# A minibinder against a glutamine amidotransferase domain-containing protein

Target, a glutamine amidotransferase domain-containing protein: MRPNIGISLRITYAKDYDEKRDSLSHDWPKLMEKLGVNIVFIPNSLKNVHSYLTELNLSGFIISGGDNVGDDVERDKTEIEMIKFATKNKIPLFGVCRGMQIINKFFDGTVSVNEKSNHVGKHHTVNIVNRNFFRFFKNRNAKVNSFHNNLIYTENLGCDLIPFATVSGDGTVEGFFHKFFPIIGVMWHPERRTTLESKTLLKHFFVKNPLFIH

Starting binder: MTNEEIKELFESRIQELKEKEIGLTDSVMSDEEAYEKYSDLAIERFDASEKYEAFLRRVAEANGDGDDDDDD

The two are predicted to dock like this:
């Protein structure tokens, strides 16, 4: 039986009229098929997210990217409930870009905006700095995509978040994990032009053994 | 209670919860009850922080809008 992974959605609006929609890039279903898992959408419009999550018996969660934390209260509340549920129930949770940022906020971290940063629209090199992650990367220097203006420096990290990937020279954290909970965050988009490294990391985390990070 | 006194109560409570989390860090990986308590504390700390942010927003709306716009 394929694992069922819940994924959060971006709020968008119809082009010509006032209708809220939950949206997800086709990159995610394509990646999830390659991982051998089922995708389950977690709607932003539910009054009782906790009951929804309980009844679905999901094996993991993804908090997707796109937009900024704080742009849509319904999305923020839904994703916070996903984090609370995963934390309480030891369910693997993986945050991507904005998803990493809301995880950081959940653990009392902050985000810095650096308009002079060269993190937008380029690939850049991260150093893999935690031994539990070495096996997923060919080299301790890995190339990742970058589509963000928001940065997390070491001093911005929330409680018990530990870096596994950093950018040399400017101190930004591009990947972290939680010391005790099965939670990973990355600032790049593994669903966009998925590398073997990102695929292997995600498959191991959701299908094989999320506790490798501890 | 003054706004500053309320702010201090929020900050004190959040700090207390952080210290309780730290006190469990050595046992949380090996003791399921410690894990459950630690996860409950993390959730409670987040909720307290959200209430504090809401309080600060209310204070800023009463004062910040007033400070900048009181005199036109």
């Amino acid at each position: 039986m394929r694992p069922n992974i819940g994924i959060s959605l971006r709020i968008t609006y119809a082009k010509d009229y006032d209708e809220k929609r939950d949206s997800l890039s086709h990159d995610w279903p394509k990646l999830m098929e390659k991982l051998g898992v089922n995708i389950v959408f977690i709607p932003n419009s539910l009054k009782n997210v906790h009951s929804y999550l309980t009844e679905l018996n999901l094996s993991g969660f993804i908090i997707s990217g796109g937009d900024n934390v704080g742009d849509d209260v319904e999305r923020d509340k839904t994703e916070i409930e996903m984090i609370k549920f995963a934390t309480k129930n030891k369910i693997p949770l993986f945050g991507v870009c904005r998803g990493m940022q809301i995880i950081n906020k959940f653990f009392d971290g902050t985000v810095s905006v650096n308009e002079k940063s060269n993190h937008v629209g380029k690939h850049h090199t991260v150093n893999i700095v935690n031994r539990n992650f070495f096996r997923f990367f060919k080299n301790r220097n890995a190339k990742v995509n970058s589509f963000h203006n928001n940065l997390i420096y070491t001093e911005n990290l929330g409680c018990d978040l530990i870096p596994f990937a950093t950018v040399s020279g400017d101190g930004t954290v591009e990947g972290f994990f939680h010391k005790f909970f099965p939670i990973i965050g990355v600032m790049w988009h593994p669903e966009r032009r998925t590398t073997l490294e990102s695929k292997t990391l995600l498959k191991h985390f959701f299908v094989k053994n999320p506790l490798f990070i501890h | 209670m003054t706004n500053e006194e309320i702010k201090e109560l929020f900050e004190s409570r959040i700090q207390e919860l952080k210290e309780k989390e730290i006190g469990l860090t050595d046992s949380v990986m090996s003791d399921e009850e410690a894990y459950e308590k630690y996860s409950d504390l993390a959730i409670e700390r987040f909720d307290a922080s959200e209430k504090y942010e809401a309080f600060l927003r209310r204070v800023a709306e009463a004062n910040g809008d007033g400070d900048d716009d009181d005199d036109d």

All structures and binding effects here were predicted rather than measured, and experiments might show otherwise.

## Helix 2 and the loop before it

The first variant was I43W, in the binder's helix 2, where Ile43 lay against the target's Lys84. Introduced into the binder, it gave a severely compromised predicted affinity. No reliable bound arrangement emerged, perhaps because the indole was too large for a spot that suited isoleucine.

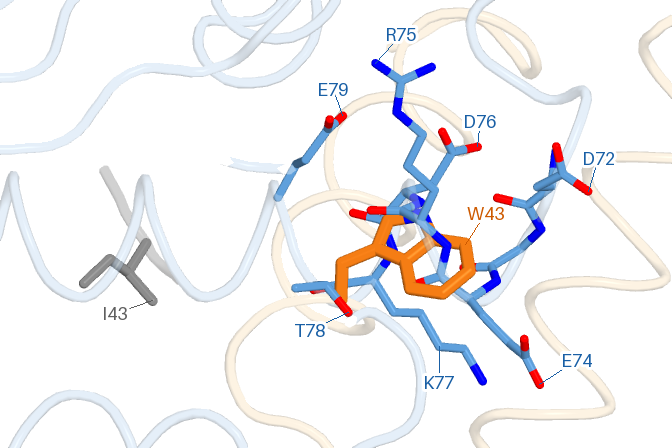
I43W overlaid on the parent's pose with target residues Asp72 to Glu79, showing the old side chain in gray, the new in orange and the target in blue. Dashes in these pictures mark polar contacts in a single prediction; the text counts only contacts that most of the models share.

M29R changed the loop between the binder's helices, where Met29 rested on the target's Phe180 and His214. Predicted engagement of the target intensified greatly, and this variant became the parent. Arg29 still lay on Phe180 but also hydrogen-bonded to the backbone of Lys179 and His214, so arginine probably won by adding a donor tip to a long, packable stem. Elsewhere, the binder's Arg45 reached Cys159 and its Ser49 bonded to Asp108.

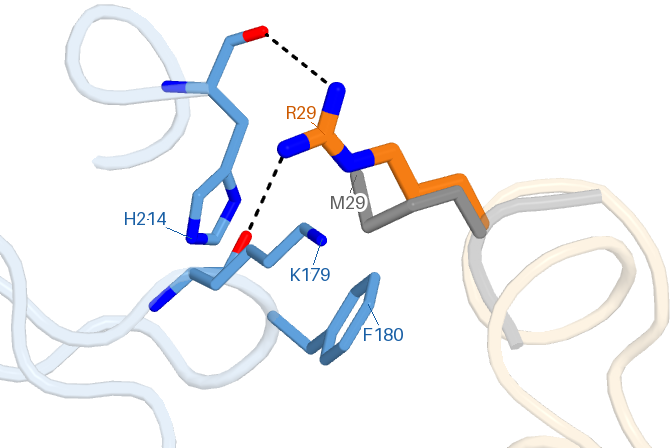
M29R with the target's Lys179, Phe180 and His214.

## Acidic residues facing Lys88 and Lys105

D40I replaced Asp40 of helix 2, which formed a salt bridge with the target's Lys88. The variant was predicted to keep the parent's affinity and was not carried forward. Ile40 made no lasting contact, suggesting that the bridge contributed little.

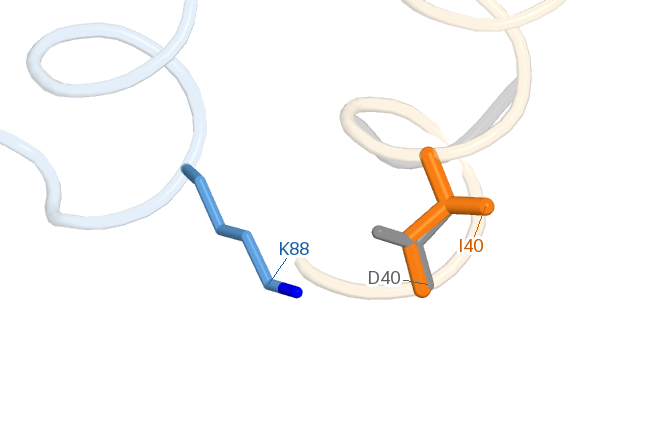
D40I beside the target's Lys88.

D40E lengthened the same partner of Lys88 by a methylene. In silico, affinity hardly moved, and Asp40 stayed. Glu40 maintained the bridge, so the position seemed indifferent to both charge and reach.

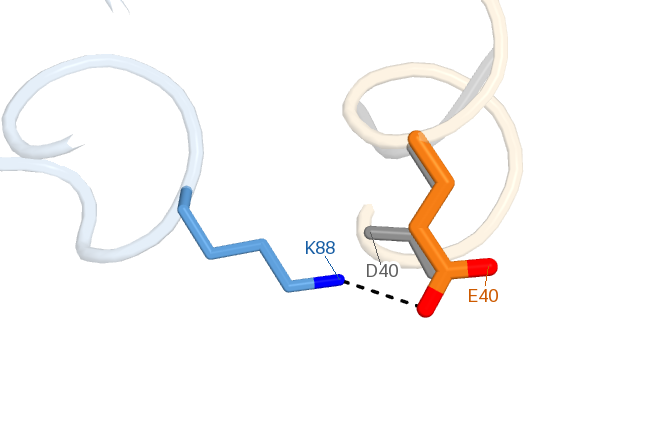
D40E beside the target's Lys88.

Farther along helix 2, E53Q neutralized a glutamate paired with the target's Lys105. Where this substitution was made, predicted affinity was preserved, and the parent stood. Gln53 had no persistent partner, but the binder's Glu50 also paired with Lys105 and may have sufficed.

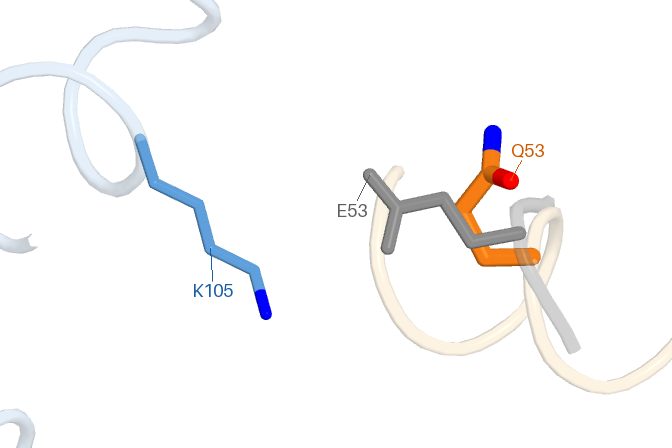
E53Q beside the target's Lys105.

## Around Phe181 and Cys159

Y35W altered a helix 2 tyrosine that hydrogen-bonded to the backbone of the target's Thr87 and leaned on Lys90 and Phe181. Modelled affinity was compromised, and the variant was dropped. Trp35 kept that packing and added Phe180, but the Thr87 bond disappeared. Extra aromatic surface apparently could not replace a well-placed hydroxyl.

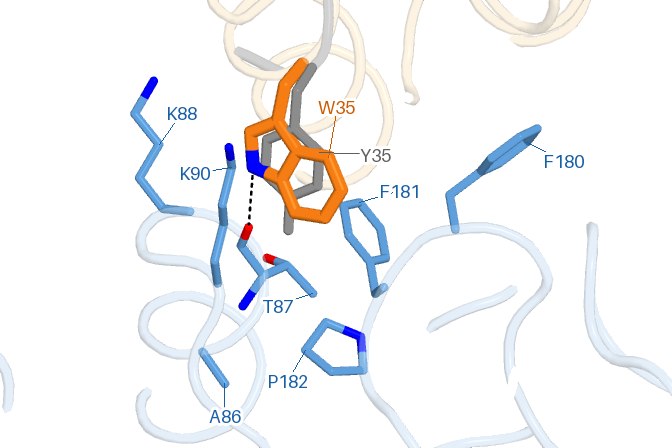
Y35W with the target's Thr87, Lys90, Phe180 and Phe181.

R45W fell in the middle of helix 2, where Arg45 now formed a salt bridge with the target's Asp108 and touched Cys159. Predicted engagement waned sharply, and the parent was retained. The variant had no dependable placement on the target, which could have reflected either the lost charge or the added bulk.

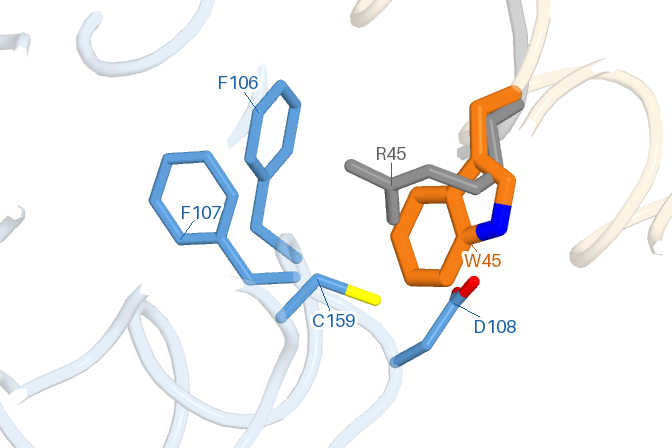
R45W overlaid on the parent's pose, with the target's Phe106, Phe107, Asp108 and Cys159.

In helix 1, K18Y replaced a lysine that also rested on the target's Cys159. The variant was expected to match the parent's affinity, and Lys18 stayed. Tyr18 took over the contact, although the binder's Arg45 left Cys159 and its Ser49 released Asp108. A possibly repulsive approach of binder Glu21 to target Asp160 also vanished, so these small changes may have cancelled.

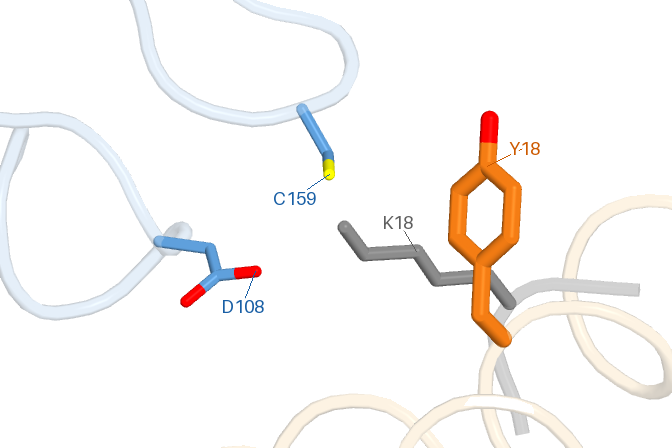
K18Y with the target's Asp108 and Cys159.

R45K exchanged the arginine contacting Asp108 and Cys159 for another cation. In silico, affinity was essentially unaltered, and the substitution was not adopted. Lys45 only grazed Cys159 and made no salt bridge, while the Ser49 bond and the Glu21 approach both lapsed. Arginine's contacts therefore looked dispensable.

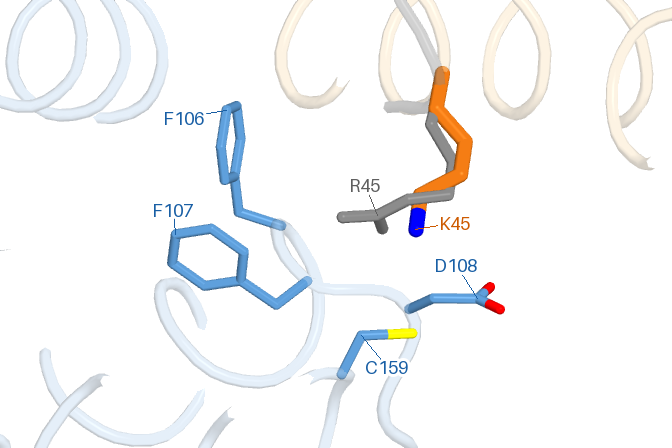
R45K with the target's Phe106, Phe107, Asp108 and Cys159.

R45I removed the charge facing Asp108 and Cys159 altogether. Predicted affinity was preserved here too, leaving the parent unchanged. Ile45 held no stable contact, and Ser49 again let go of Asp108. With both lysine and isoleucine tolerated, tryptophan had more likely failed through size or shape than through lost charge.

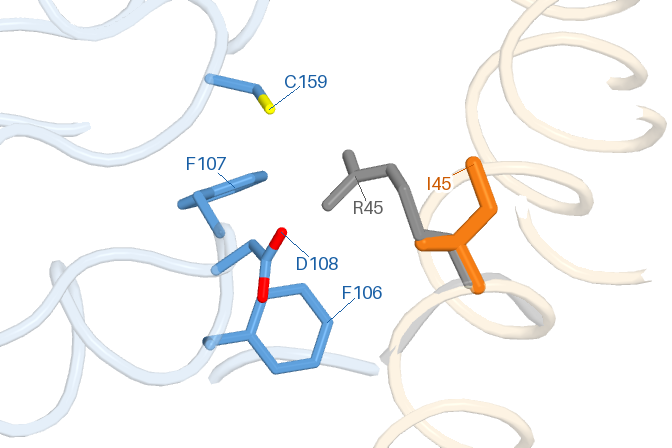
R45I with the target's Phe106, Phe107, Asp108 and Cys159.

Y35L put an aliphatic side chain in place of the tyrosine that bonded to Thr87 and packed against Lys90 and Phe181. It gave a lower predicted affinity and was set aside. Leu35 kept the packing but could not bond to Thr87. Other contacts shifted, with binder Glu36 finding Lys88, Arg45 moving from Cys159 to Phe106 and Phe107, and Ala42 leaving Phe181. Since a larger and a smaller replacement both lost the backbone bond, the hydroxyl was the likeliest common factor.

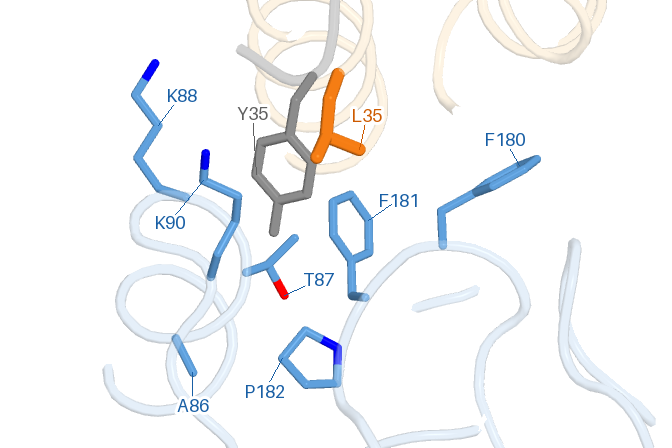
Y35L with the target's Thr87, Lys90, Phe180 and Phe181.

## The helix ends flanking the binder's loop

E33A trimmed a glutamate near the start of helix 2 that had no regular partner on the target. Predicted engagement persisted unchanged, and Glu33 was kept. Ala33 was equally uninvolved, consistent with a position outside the interface.

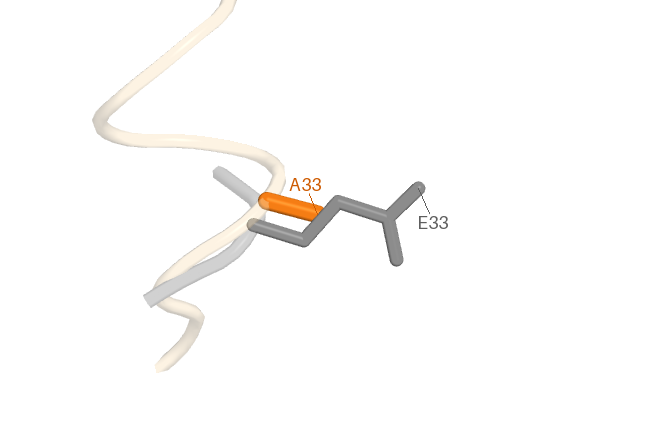
E33A, with no target residue near enough to be drawn.

T25H changed the end of helix 1, where Thr25 lay against the target's Phe180. The variant was predicted to gain affinity and became the parent, now carrying T25H/M29R. His25 stayed on Phe180 and hydrogen-bonded to Asp160, so a ring bearing an NH donor plausibly served both neighbours. The binder's Ser39 and Ile43 also settled against Lys88, and its Arg45 bonded to the Phe106 backbone.

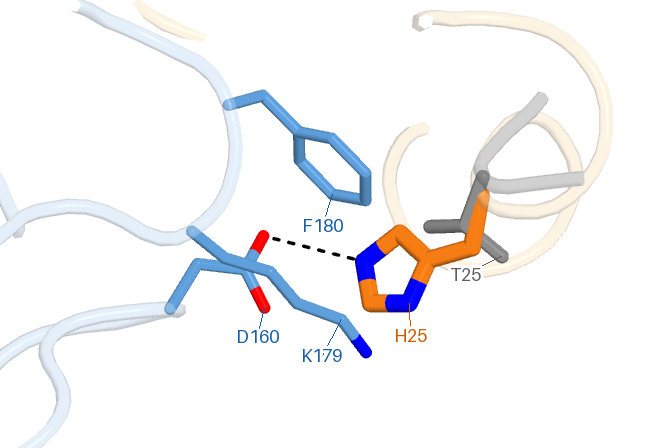
T25H with the target's Asp160, Lys179 and Phe180.

Y38N shortened a helix 2 tyrosine that hydrogen-bonded to the target's Asp160 and His178 while nestling against His178, Phe180 and Phe181. In silico, affinity fell steeply, and Tyr38 was retained. Asn38 touched only Phe181, and the binder's Arg29 lost its bond to His214. Asparagine presumably lacked both the surface to cover this aromatic patch and the length to reach its polar partners.

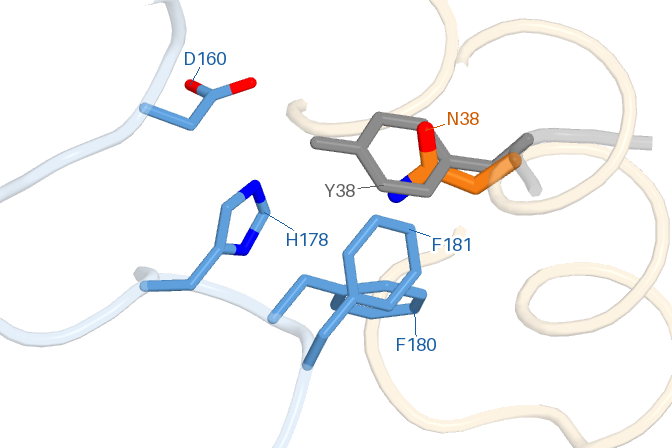
Y38N with the target's Asp160, His178, Phe180 and Phe181.

E32L replaced the glutamate at the start of helix 2 that paired with the target's Lys90. Predicted affinity dropped drastically, and the variant was discarded. No trustworthy complex was obtained to explain why. The salt bridge may have anchored this end, although a glutamate there can also stabilize the helix itself.

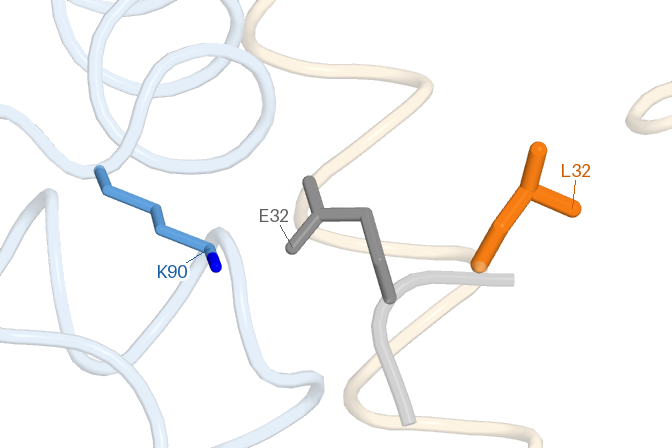
E32L overlaid on the parent's pose, with the target's Lys90.

## Lys105 and the Asp160–Phe180 patch

E53Q was made again, now in the T25H/M29R parent, where Glu53 still paired with the target's Lys105. Predicted affinity was conserved, and the substitution was not kept. Gln53 again found no steady partner, so the bridge appeared expendable in both backgrounds.

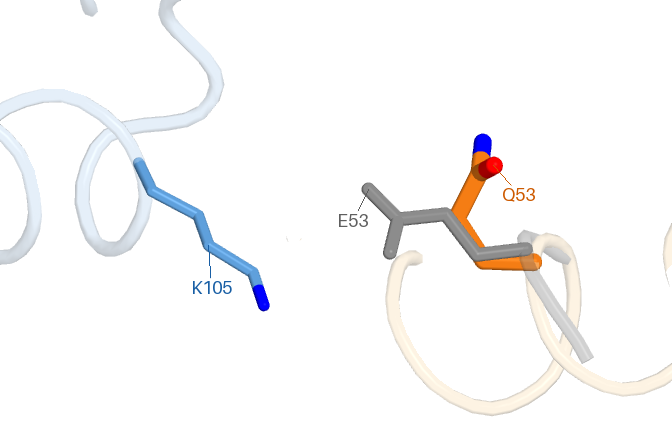
E53Q beside the target's Lys105.

H25W enlarged the binder ring that bonded to Asp160 and lay on Phe180. Predicted engagement held level, and His25 remained. Trp25 kept both interactions and added packing against Asp160 and Lys179, while the binder's Arg45 lost its bond to Phe106. Histidine and tryptophan each offer an aromatic ring with an NH, which probably mattered more than size.

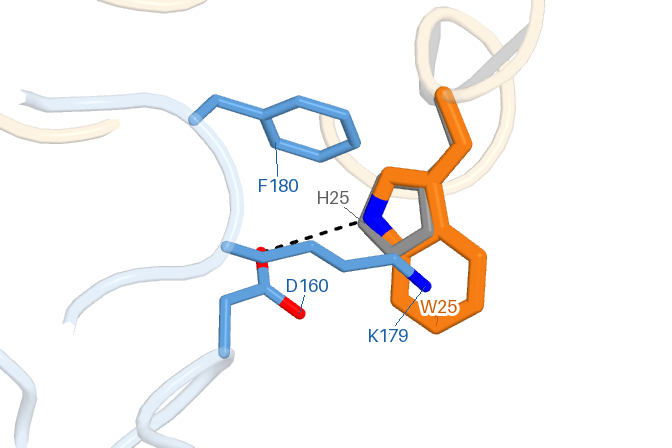
H25W with the target's Asp160, Lys179 and Phe180.

## What the target wants from a binder

The best design was T25H/M29R, with a confidently modelled interface and a predicted affinity far above that of the starting binder.

Its sequence: MTNEEIKELFESRIQELKEKEIGLHDSVRSDEEAYEKYSDLAIERFDASEKYEAFLRRVAEANGDGDDDDDD

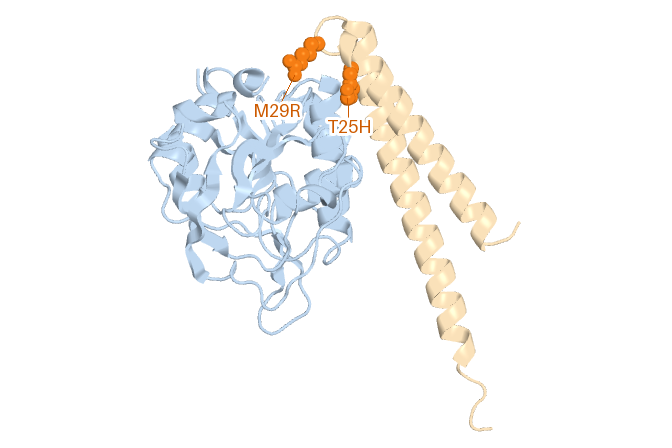
The final complex, with the target pale blue, the binder pale orange and the substituted side chains as orange spheres.

The predictions favored side chains that both packed and hydrogen-bonded around the target's Asp160 and His178 to Phe181. On the binder, that meant histidine or tryptophan at 25 for Asp160 and Phe180, arginine at 29 for the Lys179 and His214 backbone, and tyrosine at 38 across the aromatic patch. Beside these, they favored tyrosine at 35 for the Thr87 backbone and glutamate at 32 opposite Lys90.

Binder positions 18, 33, 40 and 53 tolerated the substitutions tried, and 45 accepted lysine or isoleucine, so a salt bridge alone was a poor guide to importance. Val28, Phe46, Asp47 and Glu50 also contacted the target but went untested. The predictions argued against tryptophan at 43 or 45, leucine at 32, a short polar residue at 38, and trading the hydroxyl of Tyr35 for packing alone.